Client: The target is a RiboL-PSP-HEPN domain-containing protein from Rhodobacterales.

Target sequence: MLTKTRSTAALVEELIDRSASQAPGDRALLEAVVSGYLAAVAYAEVERTVETILTNRFQEINDEKVSNFIAETWGKKQGRISKSDIANLAKQFGDQCKAQFNNTIDAQHETFYYNLLKCRHDLAHGEPRNETLLTAKNGIIAAEKLLEALEQSIKQ

Starting minibinder: SRKRKIKLFVVIVDKGGLLDFINVAGLNGDDFDFDDYEPVDVDEVDEAIEEISAAIDDLKKKAKKAKKKGKYLMQIRVLEILLKLANEVKKELQ

The two are predicted to dock like this:
């Protein structure tokens, strides 16, 4: 899961490592910026993964007309349901799914994932902070845990 | 013979991150499996150097016209760091 993100993380890590000979301020700036880039890649892949998880779940419906209606409605419904708000997606399937989701994850996972989203947001506004590769990597691990929890919570 | 794995200075974001303004040769425009990644040659590094240099020039023009320069100046500084790394890689390949 998150294969492109993991490949990108390896490239970013090598780039940061190669910058070891740069001035400390330049290395820190490069690390913050490329960690934000990695967060942007992760964000995009999370959204694609959510789409795949939900599409696969809808295809398990043994009524083709209902399955087609749900798939079309999801694809066209506002598109305004944030695919990155994974906990809210679980809630869309009902309070039981949300409760199962909450029992599977912990506060550390949600914190690390939030920090990943914030790192991407800060880069998009041209304001990278003291983000590190470690912060981005922890966020990616947390994102995978949240996606797995979503997938499990909506299973029949 | 000197083999250089160039994937290290390759960070390209065409449409949404820091990096809408750079294309770095190590990604080769394609998604590669890291196990199959081939070394970049001098011509690919030269292309990256030219693209980075052009992006710096364009950002300098934008910075002159902008009321808020901070974003452009930060992007220019990052590209200057990447350019220095690309030139170091070029020397290693020669």

Consultant: All structures and binding effects discussed here are computed, and none has been measured.

Client: What does L8H/L18V/E92R do to the starting design?

Consultant: It gives a far poorer predicted binder, with no reliable placement on the target. Binder Leu8, in helix 1, lay against target Glu14, Leu15 and Arg18, while binder Glu92, in helix 3, formed a salt bridge with that arginine. Binder Leu18 had no stable contact. A more polar histidine and an arginine facing another arginine could both hurt, but their effects cannot be separated. The start remains the reference.

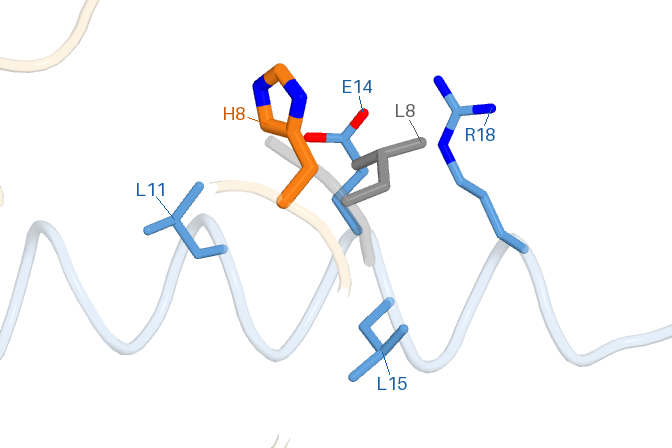
L8H beside target Leu11, Glu14, Leu15 and Arg18, with the old side chain gray, the new one orange and target residues blue. Throughout, dashed lines are the polar contacts of just the one model drawn; the text counts only contacts that most of the models share.

Client: And I12V/K71E/E92V?

Consultant: That is computed to be strongly unfavorable, again without a dependable pose. Binder Ile12 had no lasting contact, and Lys71 only grazed target Ala124 and Gly126. Valine at 92 cannot pair with target Arg18, a plausible cost, though the charge reversal at 71 may also matter.

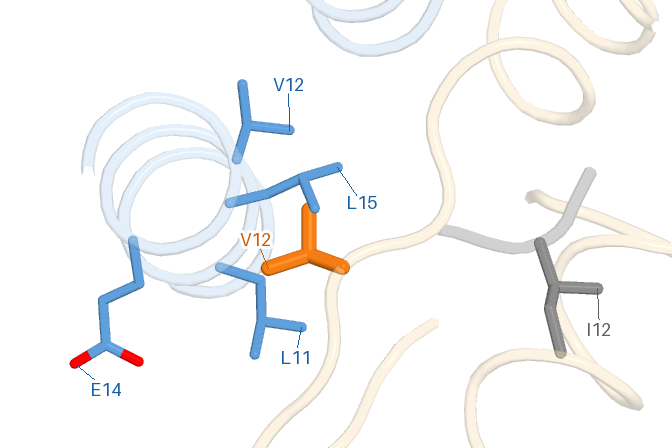
I12V laid onto the earlier pose, near target Leu11, Val12, Glu14 and Leu15.

Client: What about R77Y alone?

Consultant: The design is a much poorer predicted binder. In helix 3, binder Arg77 formed a salt bridge with target Asp26 and rested against Leu29; with tyrosine, no convincing complex emerges. The ring offers a nonpolar surface but no positive charge, so I infer that the charge pairing matters.

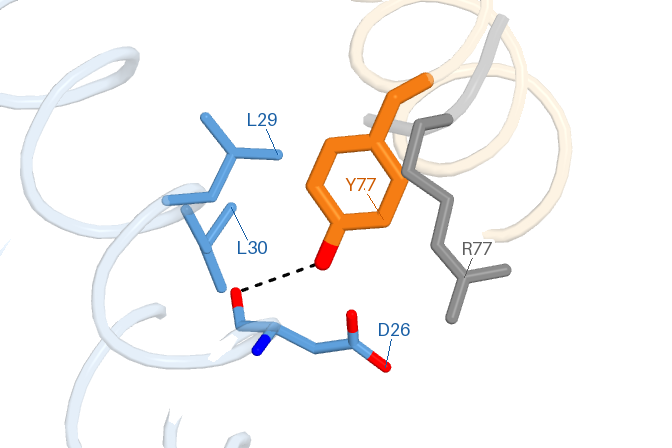
R77Y with target Asp26, Leu29 and Leu30.

Client: How does L18I/V78L/E92D fare?

Consultant: It is computed to be unfavorable. Binder Leu78 keeps valine's contacts with target Leu29 and Val33 and adds Leu30, Asp92 still pairs with target Arg18, and Ile18 stays out of the interface. However, the binder shifts, separating its Leu8 from target Glu14 and its Leu82 from target Leu15. Even conservative size changes may disturb the fit elsewhere.

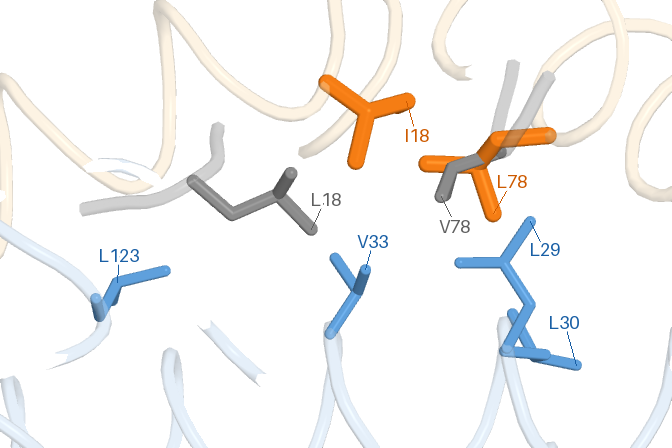
V78L and L18I with target Leu29, Leu30, Val33 and Leu123.

Client: What happens with V11F/L85I/E88L?

Consultant: Predicted binding is poorer, and the pose becomes uncertain. Binder Leu85, in helix 3, lay against target Arg18 and Ser19, Glu88 brushed Arg18, Ser21 and Gln22, and Val11 had no stable contact. Isoleucine's branching near the backbone might fit badly, or leucine at 88 might not suit those polar neighbors.

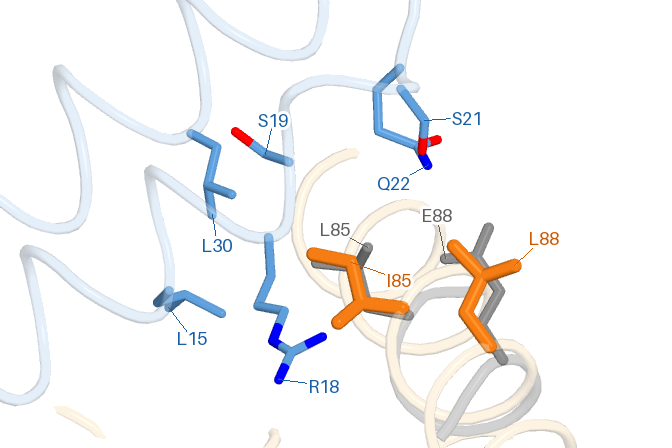
L85I and E88L near target Arg18, Ser19, Ser21 and Gln22.

Client: What does P39F do?

Consultant: It is computed to be favorable and becomes the reference. Neither residue at this binder loop position holds a contact with the target. Elsewhere, binder Gly16 gains a backbone hydrogen bond to target Tyr37 and binder Leu18 meets target Val34, while binder Met74 leaves target Pro128. Removing proline's backbone constraint may let the binder settle differently, but the contacts do not establish a cause.

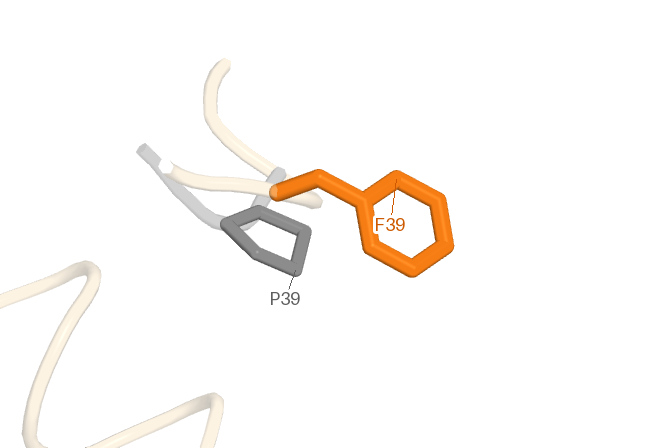
P39F with the old binder laid onto the new pose and no target residue close enough to draw.

Client: And adding Y37F/E38D/L85Y to that?

Consultant: The result is a far poorer predicted binder with no trustworthy pose. The binder's loop residues Tyr37 and Glu38 had no consistent target contacts, whereas its Leu85 touched target Arg18. That makes the larger ring at 85 a suspect, although the loop could contribute.

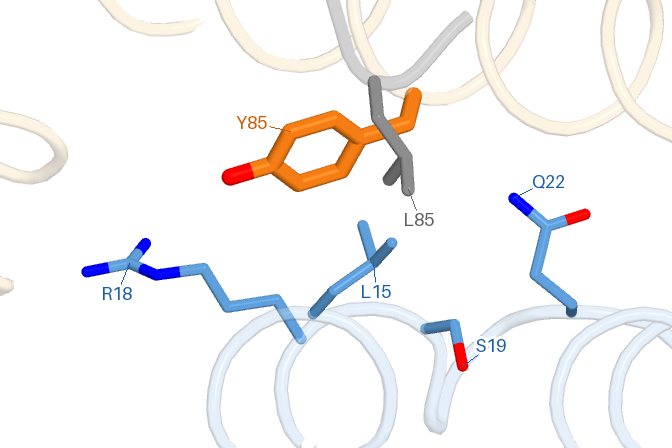
L85Y among target Leu15, Arg18, Ser19 and Gln22.

Client: How about F32Y?

Consultant: This substitution is computed to be unfavorable. Binder Phe32, in a loop, made a backbone hydrogen bond to target Lys4; tyrosine instead sits against target Tyr37. Binder Gly16 and Leu18 lose their hold on that target tyrosine, and Leu18 also leaves target Val34. New contacts from binder Phe21 and Met74 apparently do not compensate.

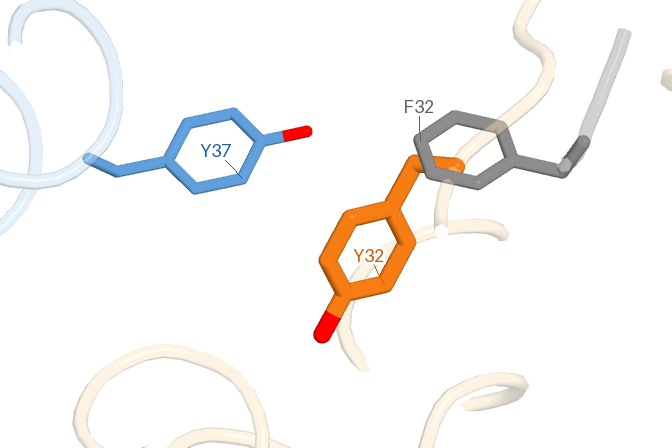
F32Y beside target Tyr37, with the old binder laid onto the new pose.

Client: What does L85Y do by itself?

Consultant: It makes a much poorer predicted binder. Binder Leu85 lay against target Arg18, and with tyrosine the binder cannot be placed reliably. The bulkier, more polar side chain seems hard to accommodate in this reference, which could account for the earlier combination's result too.

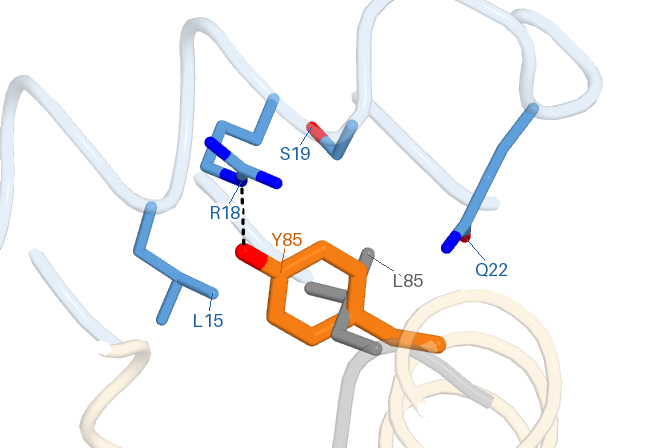
L85Y near target Leu15, Arg18, Ser19 and Gln22.

Client: And G16W/G17L/L82V?

Consultant: The set is computed to be unfavorable. Binder Trp16 reaches target Val33 but loses glycine's backbone hydrogen bond to target Tyr37, and Leu17 makes no lasting contact. Binder Leu18 and Phe21 also leave that tyrosine. In helix 3, binder Leu82 met target Leu15 and Leu30, while valine only skims Leu30. Added bulk in helix 1 and lost reach at 82 may both weaken the fit.

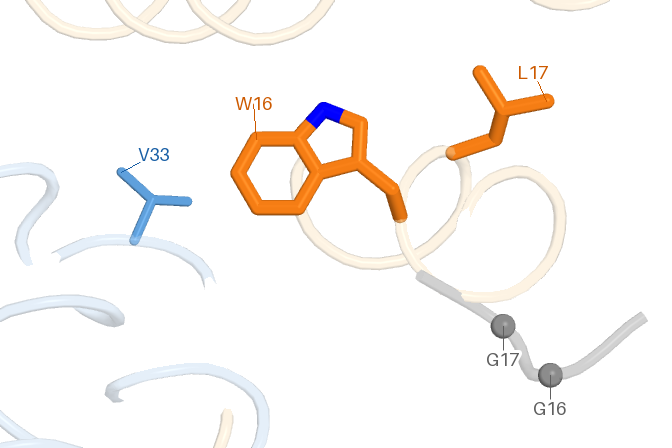
G16W and G17L with target Val33, the old binder laid onto the new pose.

Client: What about G26K/F34Y/L85Y?

Consultant: Predicted binding is far poorer, with no credible pose. In the binder's loops, Gly26 had no stable contact and Phe34 lay against target Thr8 and Leu11. Tyrosine again replaces the leucine next to target Arg18. Since L85Y alone was so costly, this says little about the other substitutions.

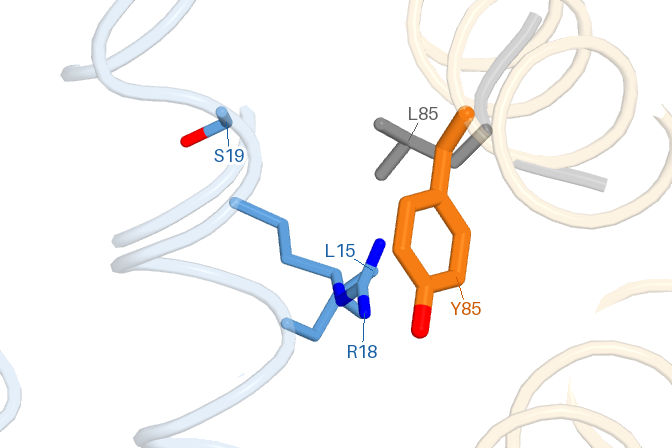
L85Y with target Leu15, Arg18 and Ser19.

Client: How does F21D turn out?

Consultant: It is a poorer predicted binder. Binder Phe21, in helix 1, covered target Gly36 and Tyr37, whereas aspartate keeps no contact. The pose shifts, and binder Gly16 and Leu18 lose target Tyr37 and Val34, respectively. A short, charged side chain is probably a poor replacement for a ring against this largely nonpolar surface.

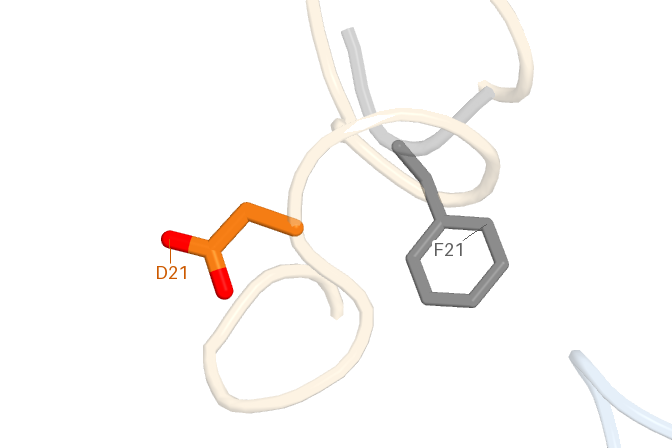
F21D with the old binder laid onto the new pose and no target residue within drawing range.

Client: And K15I/F34Y/L85Y?

Consultant: This combination is computed to be favorable and becomes the reference. Binder Lys15 had no stable contact, but isoleucine nestles against target Val34 and Tyr37. The binder shifts, giving up its Gly16 hydrogen bond, and its residue 34 trades target Thr8 and Leu11 for Lys4. Binder Tyr85 now lies along target Leu15, Arg18 and Ser19, hydrogen bonding to Gln22 and the Arg18 backbone.

Client: How does that square with the earlier L85Y designs?

Consultant: Ile15 may favor a pose with room for the tyrosine. That is an inference: K15I never appears alone, and the earlier design containing F34Y/L85Y also carried G26K.

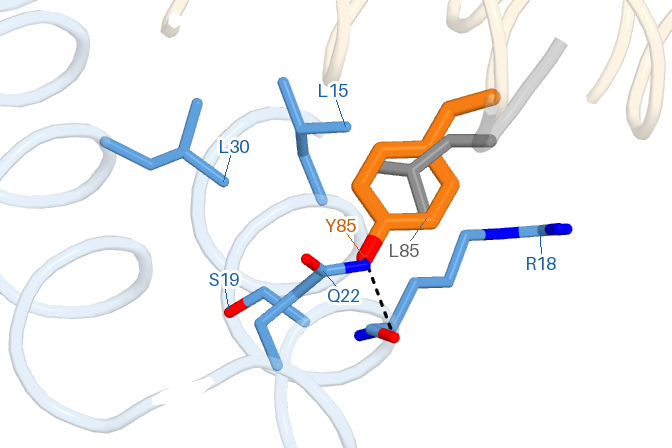
L85Y with target Leu15, Arg18, Ser19, Gln22 and Leu30.

Client: What does I81K do from there?

Consultant: It is computed to be highly unfavorable. Binder Ile81, in helix 3, rested against target Asp26 and Leu30, and lysine leaves no reliable pose. Although a nearby aspartate might seem to invite a positive charge, the site appears to need nonpolar cover for Leu30.

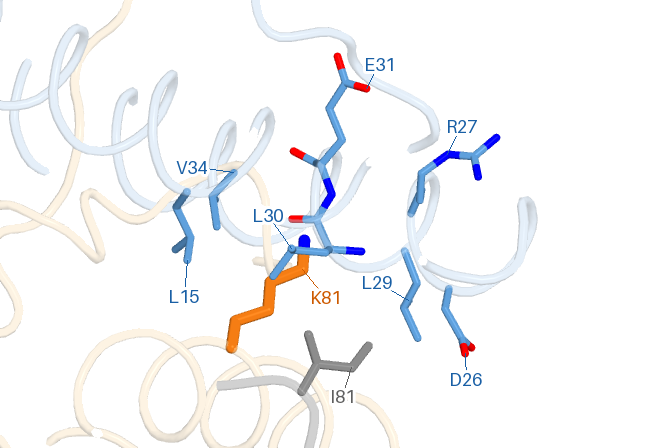
I81K laid onto the earlier pose, near target Asp26, Arg27, Leu29 and Leu30.

Client: How about I22L/E38D/V45I?

Consultant: That is a better predicted binder and becomes the reference. In helix 1, binder Ile22 only grazed target Leu123 and Ala124, while leucine settles against both, perhaps because it branches farther from the backbone. Binder positions 38 and 45 have no stable contact before or after. Binder Tyr37 gains a hydrogen bond to target Thr8 and binder Lys71 meets target Gly126, though binder Val11 and Leu27 lose contacts. No single substitution can take the credit.

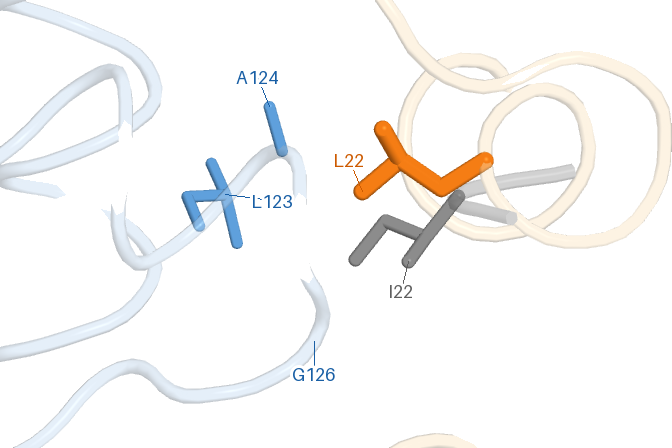
I22L beside target Leu123, Ala124 and Gly126.

Client: And Y37F/V89P/E92S?

Consultant: The design is a far poorer predicted binder, without a dependable pose. Binder Tyr37 touched target Leu11 and hydrogen bonded to Thr8, a bond phenylalanine's ring cannot make. Ser92 gives up the salt bridge to target Arg18. Binder Val89 only brushed that arginine, but proline there could disrupt helix 3. Any of these might contribute.

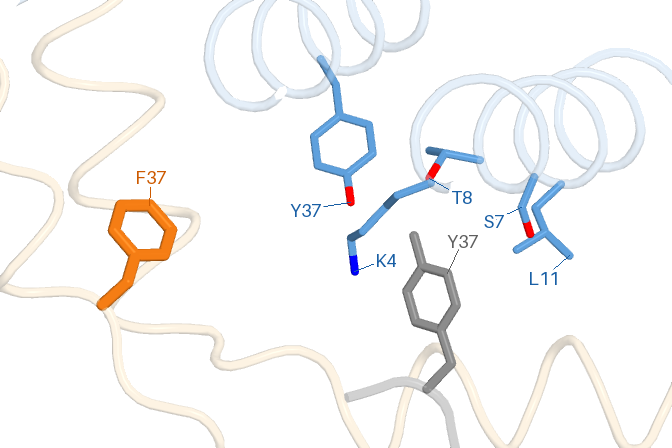
Y37F laid onto the earlier pose, with target Lys4, Ser7, Thr8, Leu11 and Tyr37.

Client: What about N23E?

Consultant: It is computed to be strongly unfavorable. Neither side chain at this helix 1 position holds a target contact, yet binder Tyr37 and Tyr85 lose their hydrogen bonds to target Thr8 and Gln22, and binder Lys71 leaves target Gly126. The contacts do not explain why the effect spreads so far.

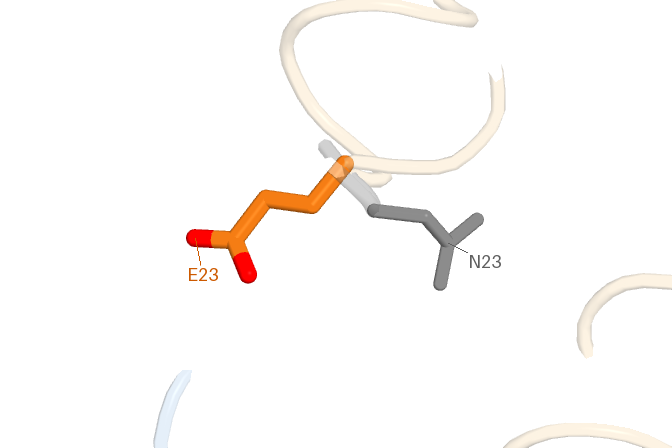
N23E with the old binder laid onto the new pose and no target residue near enough to show.

Client: Which design is best overall?

Consultant: The one carrying P39F, K15I/F34Y/L85Y and I22L/E38D/V45I. It is a far better predicted binder than the start, with a confidently modelled interface.

Final sequence: SRKRKIKLFVVIVDIGGLLDFLNVAGLNGDDFDYDDYDFVDVDEIDEAIEEISAAIDDLKKKAKKAKKKGKYLMQIRVLEILLKYANEVKKELQ

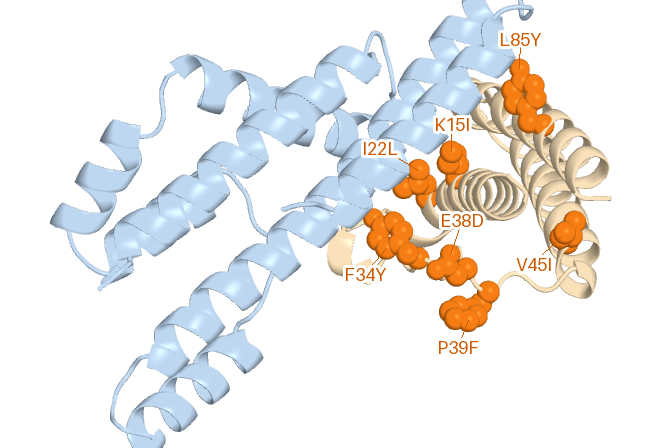
The whole final complex, with the target pale blue, the binder pale orange and side chains that differ from the start as orange spheres.

Client: So what does this target want from a binder?

Consultant: The predictions favor nonpolar side chains along two helices. In helix 1, binder Leu8 covers target Leu11 and Leu15, Ile15 meets Val34 and Tyr37, and Leu22 meets Leu123 and Ala124. In helix 3, binder Met74, Val78 and Ile81 together cover target Leu29, Leu30 and Val33.

Around that core, they favor matched charges: binder Arg77 with target Asp26, binder Arg4 and Lys71 with target Glu14 and Glu127, and binder Glu88 and Glu92 with target Arg18. Binder Tyr37 and Tyr85 add hydrogen bonds to target Thr8 and Gln22, although Tyr85 is favored only alongside K15I/F34Y. Many of these roles rest on modelled contacts rather than isolated substitutions.

They argue against lysine at binder position 81, tyrosine at 32 or 77, aspartate at 21 and glutamate at 23. Every design altering Glu92 is also a poorer predicted binder, though each carries other changes. Even positions without target contacts call for care, since substitutions there can move predicted binding either way.